# Tuning a helical minibinder against a YdhG-like protein

The target, a YdhG-like domain-containing protein from Niveispirillum lacus: MAKGFGTGSRIAWHDGTYGRQDDPPVKRRAGGAVMLGRPMLEKRIMVQSKATTVETYLAEADTTRRPWLEKLRDVVRSNLPGHVEGMQWGMAVYTVDGKPIIAFASQKQYVSVYLTGVTVPPAYQEPWSRLDHGKGCVRFRKAEKIEYDLLAAILRDGGRL

The starting binder, 69 residues long: QKKNLTELQMIKMMFQMMLDFMENQLEELEELQEELGDDDDEINYELRQMRRARDYFYSAYDDFERNLR

Co-folded model of the target and the binder:
Amino acid sequence: MAKGFGTGSRIAWHDGTYGRQDDPPVKRRAGGAVMLGRPMLEKRIMVQSKATTVETYLAEADTTRRPWLEKLRDVVRSNLPGHVEGMQWGMAVYTVDGKPIIAFASQKQYVSVYLTGVTVPPAYQEPWSRLDHGKGCVRFRKAEKIEYDLLAAILRDGGRL
Amino acid sequence: QKKNLTELQMIKMMFQMMLDFMENQLEELEELQEELGDDDDEINYELRQMRRARDYFYSAYDDFERNLR
Repeated sequence: MAKGFGTGSRIAWHDGTYGRQDDPPVKRRAGGAVMLGRPMLEKRIMVQSKATTVETYLAEADTTRRPWLEKLRDVVRSNLPGHVEGMQWGMAVYTVDGKPIIAFASQKQYVSVYLTGVTVPPAYQEPWSRLDHGKGCVRFRKAEKIEYDLLAAILRDGGRL
Repeated sequence: QKKNLTELQMIKMMFQMMLDFMENQLEELEELQEELGDDDDEINYELRQMRRARDYFYSAYDDFERNLR
């Protein structure tokens, strides 16, 4: 459960952190980390999904993204024989023989894809390298631009780790 | 032995997700700062603390990766 970002943030990192206290914020440190009377700040605090299945996760997703996430799910499932699908850390995670291969998450500003248990074949490394990379992930700020064919090819042709 | 490797790979994926979530949260708060102006003490403080936390997680992830067995 990756609810917290550390103890130094004034933004509390728990389920319902934004409403953890009903009185003035607890002042373990000065300021407003748990002072949730600031509506503009409260609207911007991201909360991980509590969905326990990928089906529920997608049903709760933003309606404009949902068709593209459904397609992403289909591409992943169709290209991972023997996969187990589940929710971990607020995201869809896919394992084969217990080993995590790929995961994806609908973040507020983009869709993230985490490719961990498969190598990118040489033929696909150039187009893969051109994507928007974060630390250990690729990001699609417009869900309709998800690179389904590239992901499918990597899952099919990539070596397992 | 092989179970431990699988668990470490799951922990690695967790780190990647946490870093990504923090980066996305930072982006949201930076947009809010632009809306509020750069003299808003509360948002400035929260951004400072969140950036510090993100940097700690980057360092932890780098250490974890170097020591992955």

The binder lies mainly along its first helix. The target site combines nonpolar side chains (Met40, Met46, Trp89, Met91, Pro100), tyrosines (Tyr110, Tyr114) and positive charges (Arg44, Lys108, Lys135, Arg139, Arg141).

All structures and binding effects here are computed predictions, not measurements. Each design mutates the parent, meaning the best binder so far.

## 1. Glu27Tyr

Problem: What does Glu27Tyr do in the first helix?

Solution: Predicted binding is reduced. Tyrosine still touches target Gln109 but cannot keep glutamate's salt bridge to target Arg141. The pose shifts, and binder Asn24 loses its hydrogen bond to the target backbone, so the cost may extend beyond charge.

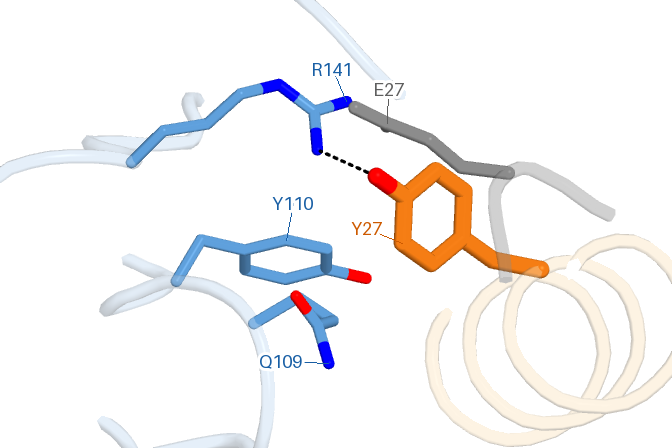
Glu27Tyr beside target Gln109 and Arg141, with the old side chain gray, the new one orange and target residues blue. Only one of the repeated predictions is pictured each time, with dashes for its possible hydrogen bonds; the text counts only contacts that most of the models share.

## 2. Gln25Glu

Problem: How does Gln25Glu, an amide-to-acid swap, fare?

Solution: The design underperforms in silico, with no reliable placement. Gln25 hydrogen-bonds to the backbone of target Arg44 and Met46. Glutamate lacks the amide's hydrogen donor, which may be what that backbone needs.

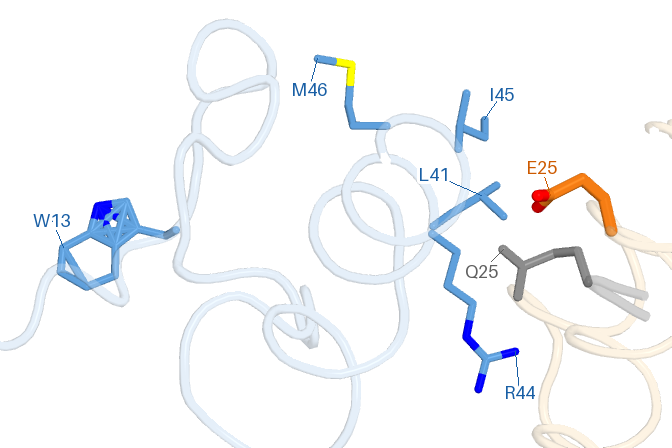
Gln25Glu near target Arg44, Ile45 and Met46.

## 3. Leu5Lys

Problem: What follows from Leu5Lys, near the binder's N-terminus?

Solution: Predicted binding is essentially unchanged. Neither side chain contacts the target consistently, which probably explains the tolerance.

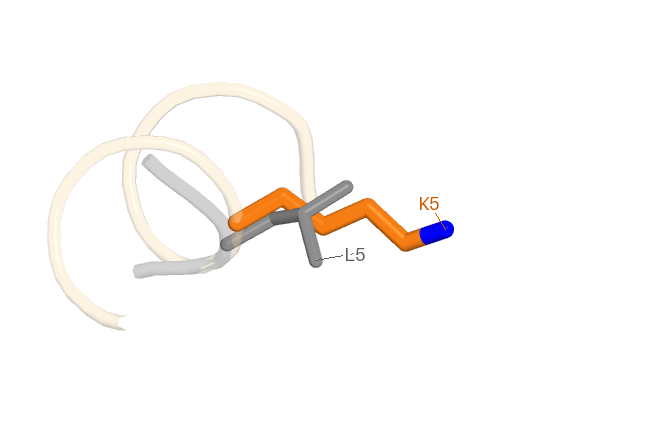
Leu5Lys, with no target residue near enough to draw.

## 4. Leu32Gln

Problem: What happens with Leu32Gln, late in the first helix?

Solution: The modelled interface deteriorates, and the pose becomes uncertain. Leu32 rests against target Met40, Leu41 and Arg44, a largely greasy surface that likely suits a polar amide poorly.

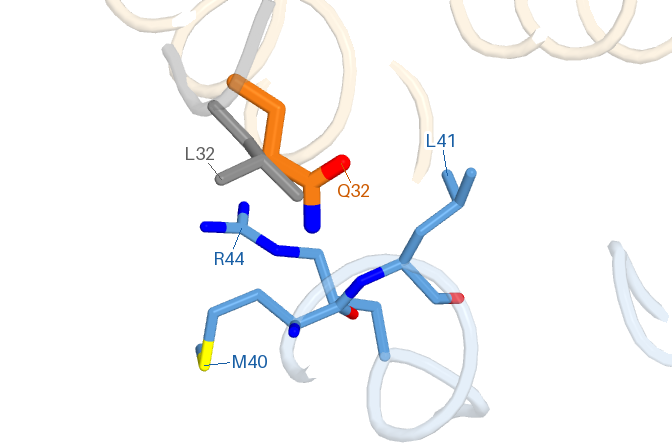
Leu32Gln beside target Met40, Leu41 and Arg44.

## 5. Phe21Tyr

Problem: What does the added hydroxyl of Phe21Tyr do?

Solution: The design is predicted to bind more weakly and has no dependable pose. Phe21 nestles against target Met46, Val47 and Gln48, where a hydroxyl may lack room or a partner.

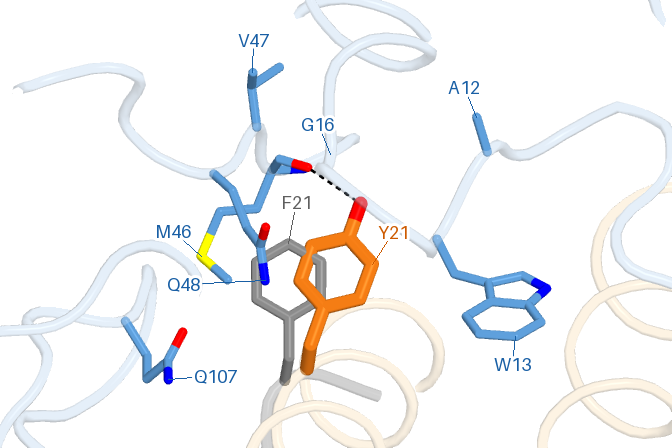
Phe21Tyr near target Met46, Val47 and Gln48.

## 6. Met14Pro

Problem: How does the first helix respond to Met14Pro?

Solution: Predicted binding falls, and no clear docking emerges. Met14 leans on target Trp89. Proline is shorter and lacks the backbone NH that helices rely on, so it probably distorts the main binding helix.

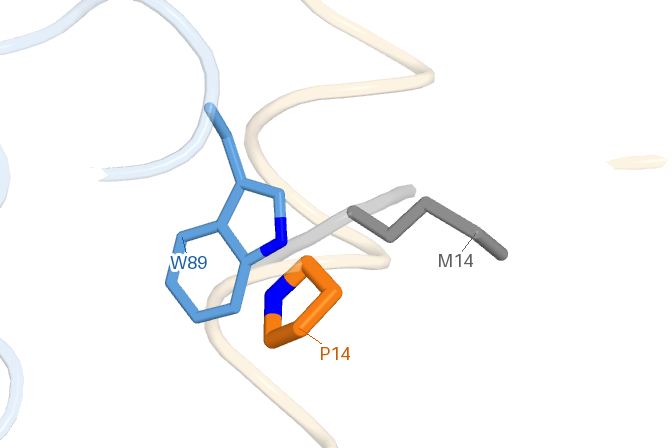
Met14Pro next to target Trp89.

## 7. Phe21Ala + Glu46Arg

Problem: What comes of Phe21Ala + Glu46Arg, one in each helix?

Solution: The pair underperforms in silico, leaving the pose unresolved. Alanine removes the ring that meets target Met46, whereas binder Glu46 has no stable contact to lose. The ring is the likelier cause, though neither mutation is tested alone.

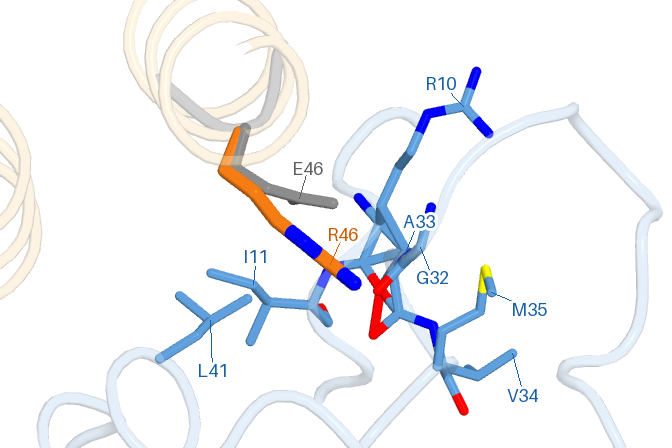
Glu46Arg overlaid on the parent's pose, near target Arg10, Met35 and Leu41.

## 8. Ala53Phe

Problem: What is the effect of Ala53Phe in the second helix?

Solution: The modelled interface deteriorates. The ring keeps alanine's contact with target Phe5 and reaches target Tyr18, but the binder moves, separating its Phe21 from target Val47. The extra bulk may disturb the fit elsewhere.

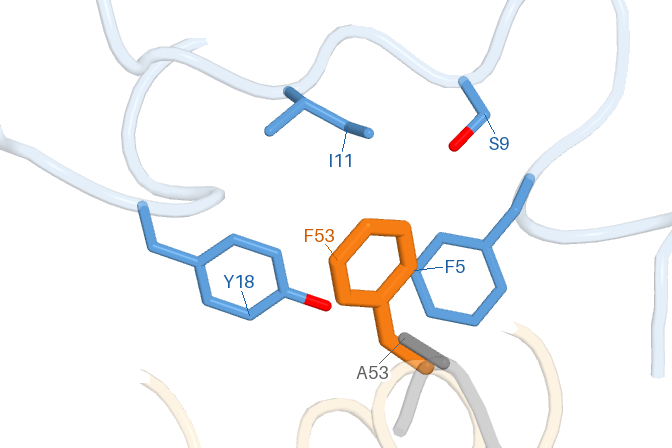
Ala53Phe near target Phe5 and Tyr18.

## 9. Met18Glu + Asn24Tyr

Problem: How does Met18Glu + Asn24Tyr compare with the parent?

Solution: It is predicted to bind more weakly, without a trustworthy pose. Met18 has no consistent partner, while Asn24 sits against target Met46 and Tyr110 and hydrogen-bonds to the target's Lys108 backbone. Tyrosine may crowd that spot, but the new charge could also contribute.

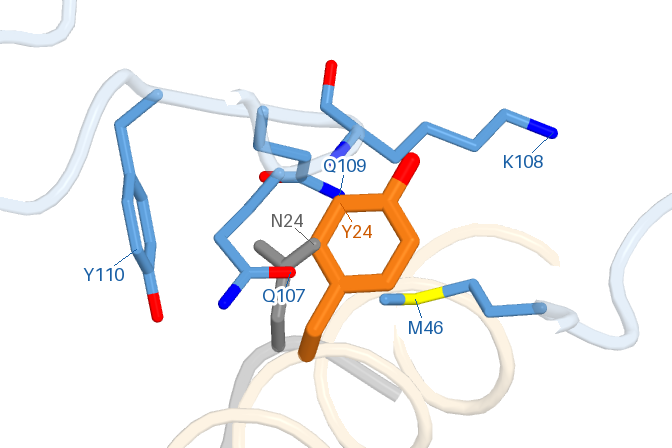
Asn24Tyr overlaid on the parent's pose, near target Met46, Lys108 and Tyr110.

## 10. Thr6Ile + Glu35Ala

Problem: What about Thr6Ile + Glu35Ala, at opposite ends of the first helix?

Solution: Predicted binding is reduced, and the placement is doubtful. Isoleucine adds bulk where Thr6 meets target Gly98 and Lys99, and alanine cannot keep Glu35's salt bridge to target Arg44. Either could be responsible.

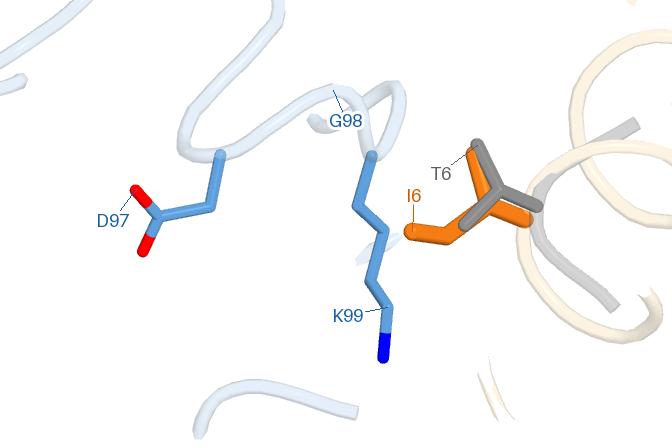
Thr6Ile overlaid on the parent's pose, near target Gly98 and Lys99.

## 11. Gln16Phe + Asn24Gln

Problem: What does Gln16Phe + Asn24Gln do midway along the first helix?

Solution: The design is predicted to bind more tightly and becomes the parent. As the pose shifts, Phe16 trades a hydrogen bond to target Thr116 for broader packing across target Tyr114, Thr116, Lys135 and Gly136. The longer Gln24 keeps the bond to the target's Lys108 backbone and adds one to target Gln107. Both look useful, but their contributions cannot be separated.

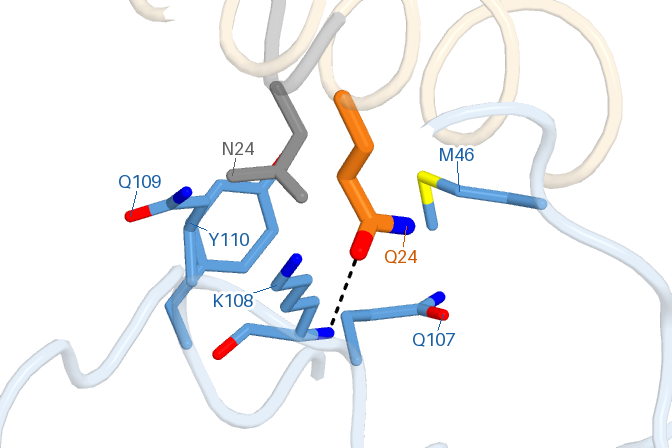
Asn24Gln among target Met46, Gln107, Lys108 and Tyr110.

## 12. Leu5Ile + Glu42Gln

Problem: How does Leu5Ile + Glu42Gln fare?

Solution: Predicted binding stays about level, so the parent remains. Position 5 loses only a glancing contact with target Lys99. Neutral Gln42 gives up a salt bridge to target Arg38, suggesting that this pairing is dispensable.

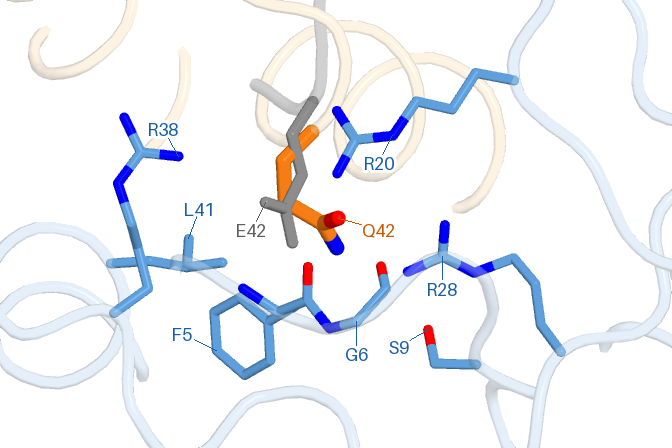
Glu42Gln near target Arg38 and Leu41.

## 13. Met17Ile

Problem: What does the branched side chain of Met17Ile do?

Solution: The modelled interface improves, and this design becomes the parent. Both residues touch target Trp89, Met91 and Tyr114, so new partners at this position do not explain it. The stiffer isoleucine may fit better, and in the shifted pose binder Met13 exchanges target Met91 and Val93 for Tyr114.

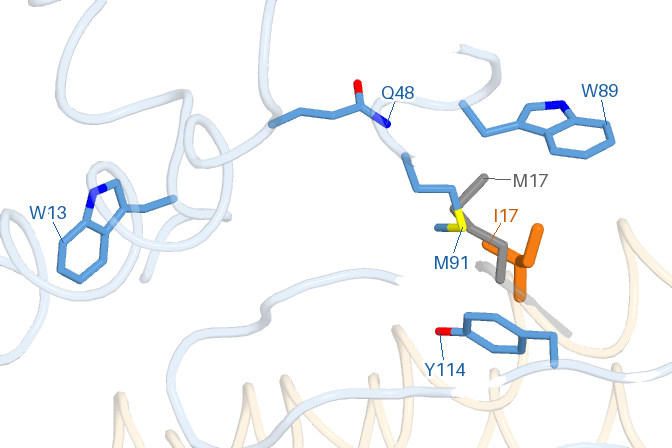
Met17Ile among target Trp89, Met91 and Tyr114.

## 14. Glu27Tyr

Problem: What does Glu27Tyr do in the current parent?

Solution: This time predicted binding is about unchanged, and the mutation is not kept. The salt bridge to target Arg141 again disappears, but binder Gln24 and Leu32 pick up target Met46 and Arg44 respectively, perhaps compensating. A mutation's cost can depend on its background.

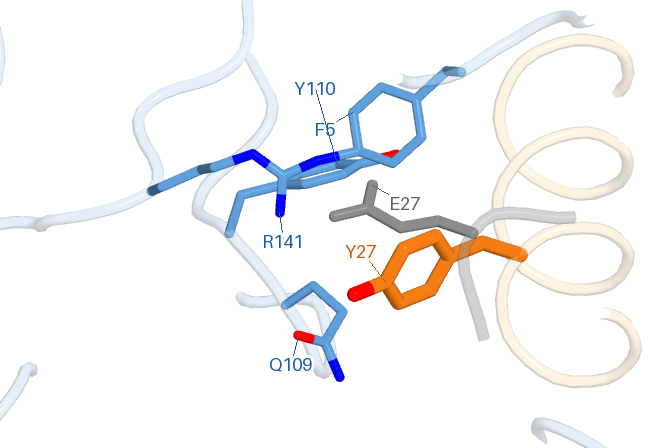
Glu27Tyr near target Gln109, Tyr110 and Arg141.

## 15. Leu29Phe

Problem: What follows from the larger side chain of Leu29Phe?

Solution: The design matches the parent in silico without replacing it. Phenylalanine keeps target Leu41 and adds target Arg44, while binder Glu28 stops packing against that arginine. The changes may cancel.

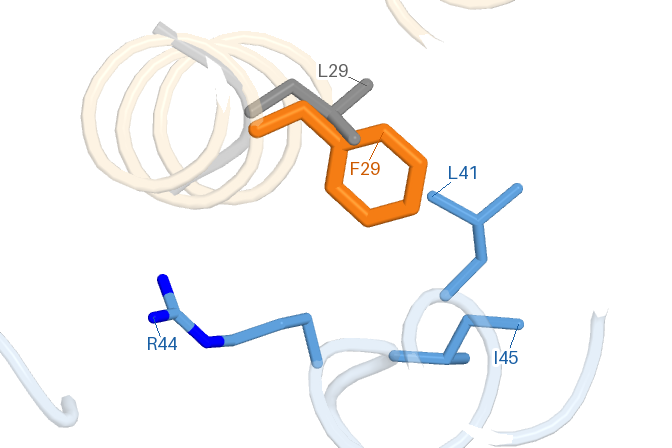
Leu29Phe near target Leu41 and Arg44, with the parent overlaid on the new pose.

## 16. Thr6Ala

Problem: What happens when Thr6Ala shortens a side chain?

Solution: The design outperforms its parent in silico and takes its place. The pose moves, but both residues touch target Lys99, so contacts offer no explanation. Alanine's smaller size and stronger preference for helices are plausible reasons.

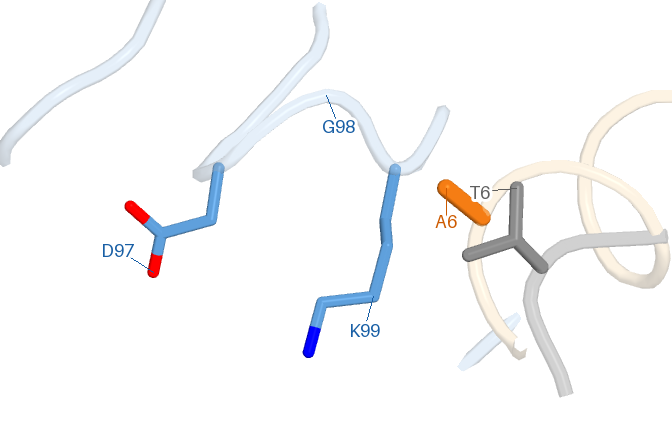
Thr6Ala beside target Asp97, Gly98 and Lys99.

## 17. Glu28Gln + Glu34Val

Problem: What does removing charges with Glu28Gln + Glu34Val do?

Solution: Predicted binding holds roughly steady, and the parent stays. Gln28 still touches target Arg44 but loses the salt bridge to target Lys108 and the hydrogen bond to target Gln109. Position 34 has no lasting contact either way. Those polar links may add little in competition with water.

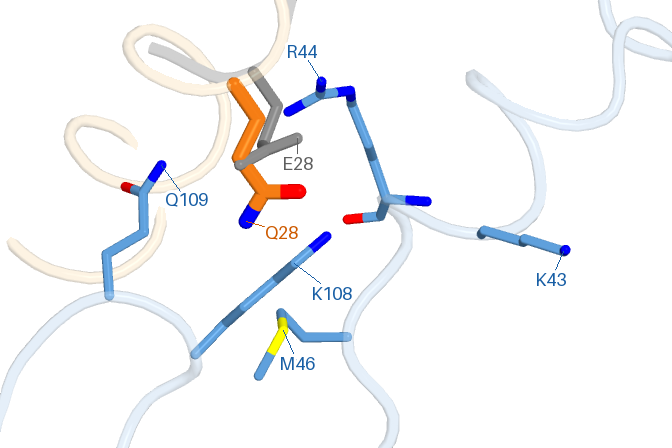
Glu28Gln near target Arg44, Lys108 and Gln109.

## 18. Met14Leu + Leu19Phe

Problem: How do the nonpolar swaps Met14Leu + Leu19Phe fare?

Solution: Predicted binding is reduced, so neither is kept. Position 14 still meets target Trp89 and position 19 target Lys135, but the pose shifts and binder Phe16 loses that lysine. The new ring may compete with Phe16, although Leu14 could also matter.

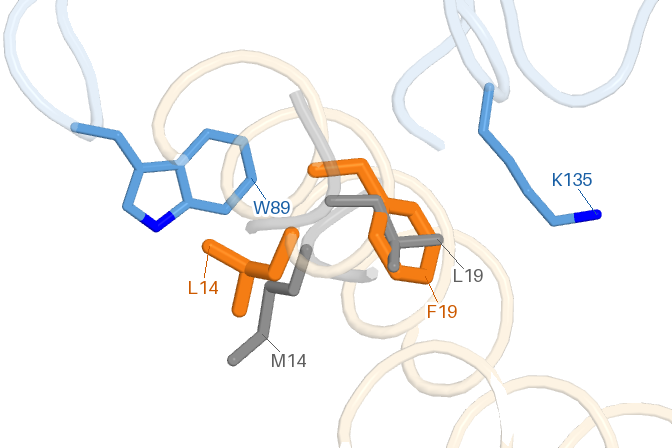
Met14Leu + Leu19Phe beside target Trp89 and Lys135.

## What this target wants

The best binder is design 16, carrying Thr6Ala + Gln16Phe + Met17Ile + Asn24Gln: QKKNLAELQMIKMMFFIMLDFMEQQLEELEELQEELGDDDDEINYELRQMRRARDYFYSAYDDFERNLR

It far outperforms the start in silico, with a confidently modelled interface.

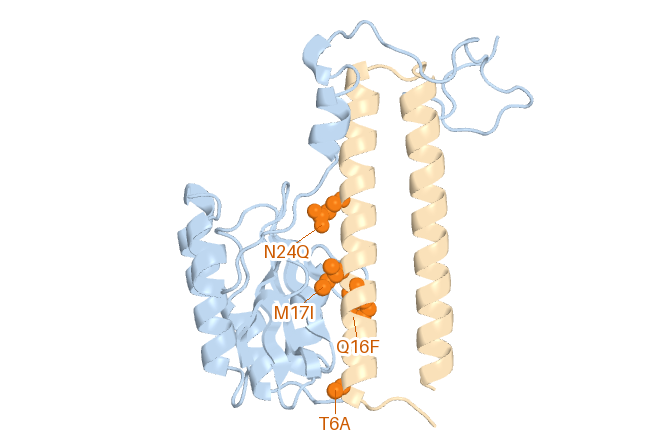
The final complex, with the target pale blue, the binder pale orange and mutated side chains as orange spheres.

The predictions favor a continuous first helix with a nonpolar face. Binder Met10, Met13, Met14 and Ile17 cover target Trp89, while binder Phe21 meets target Met46 and Leu32 meets target Met40. Small alanine suits position 6. Phe16, against target Lys135 and Gly136, and Gln24, by target Gln107 and Tyr110, are favored as a pair.

Binder Asp20, never mutated here, supplies a polar center, hydrogen-bonding to target Tyr110, Ser112 and Tyr114 and pairing with target Arg139. The salt bridges from binder positions 27, 28 and 42 appear more negotiable, depending on the parent.

The predictions argue against proline at position 14, tyrosine at 21, an acid at 25, a polar amide at 32 and a bulky ring at 53. Alanine at 21, tyrosine at 24, isoleucine at 6 and phenylalanine at 19 are also suspect, though each appears only alongside another mutation.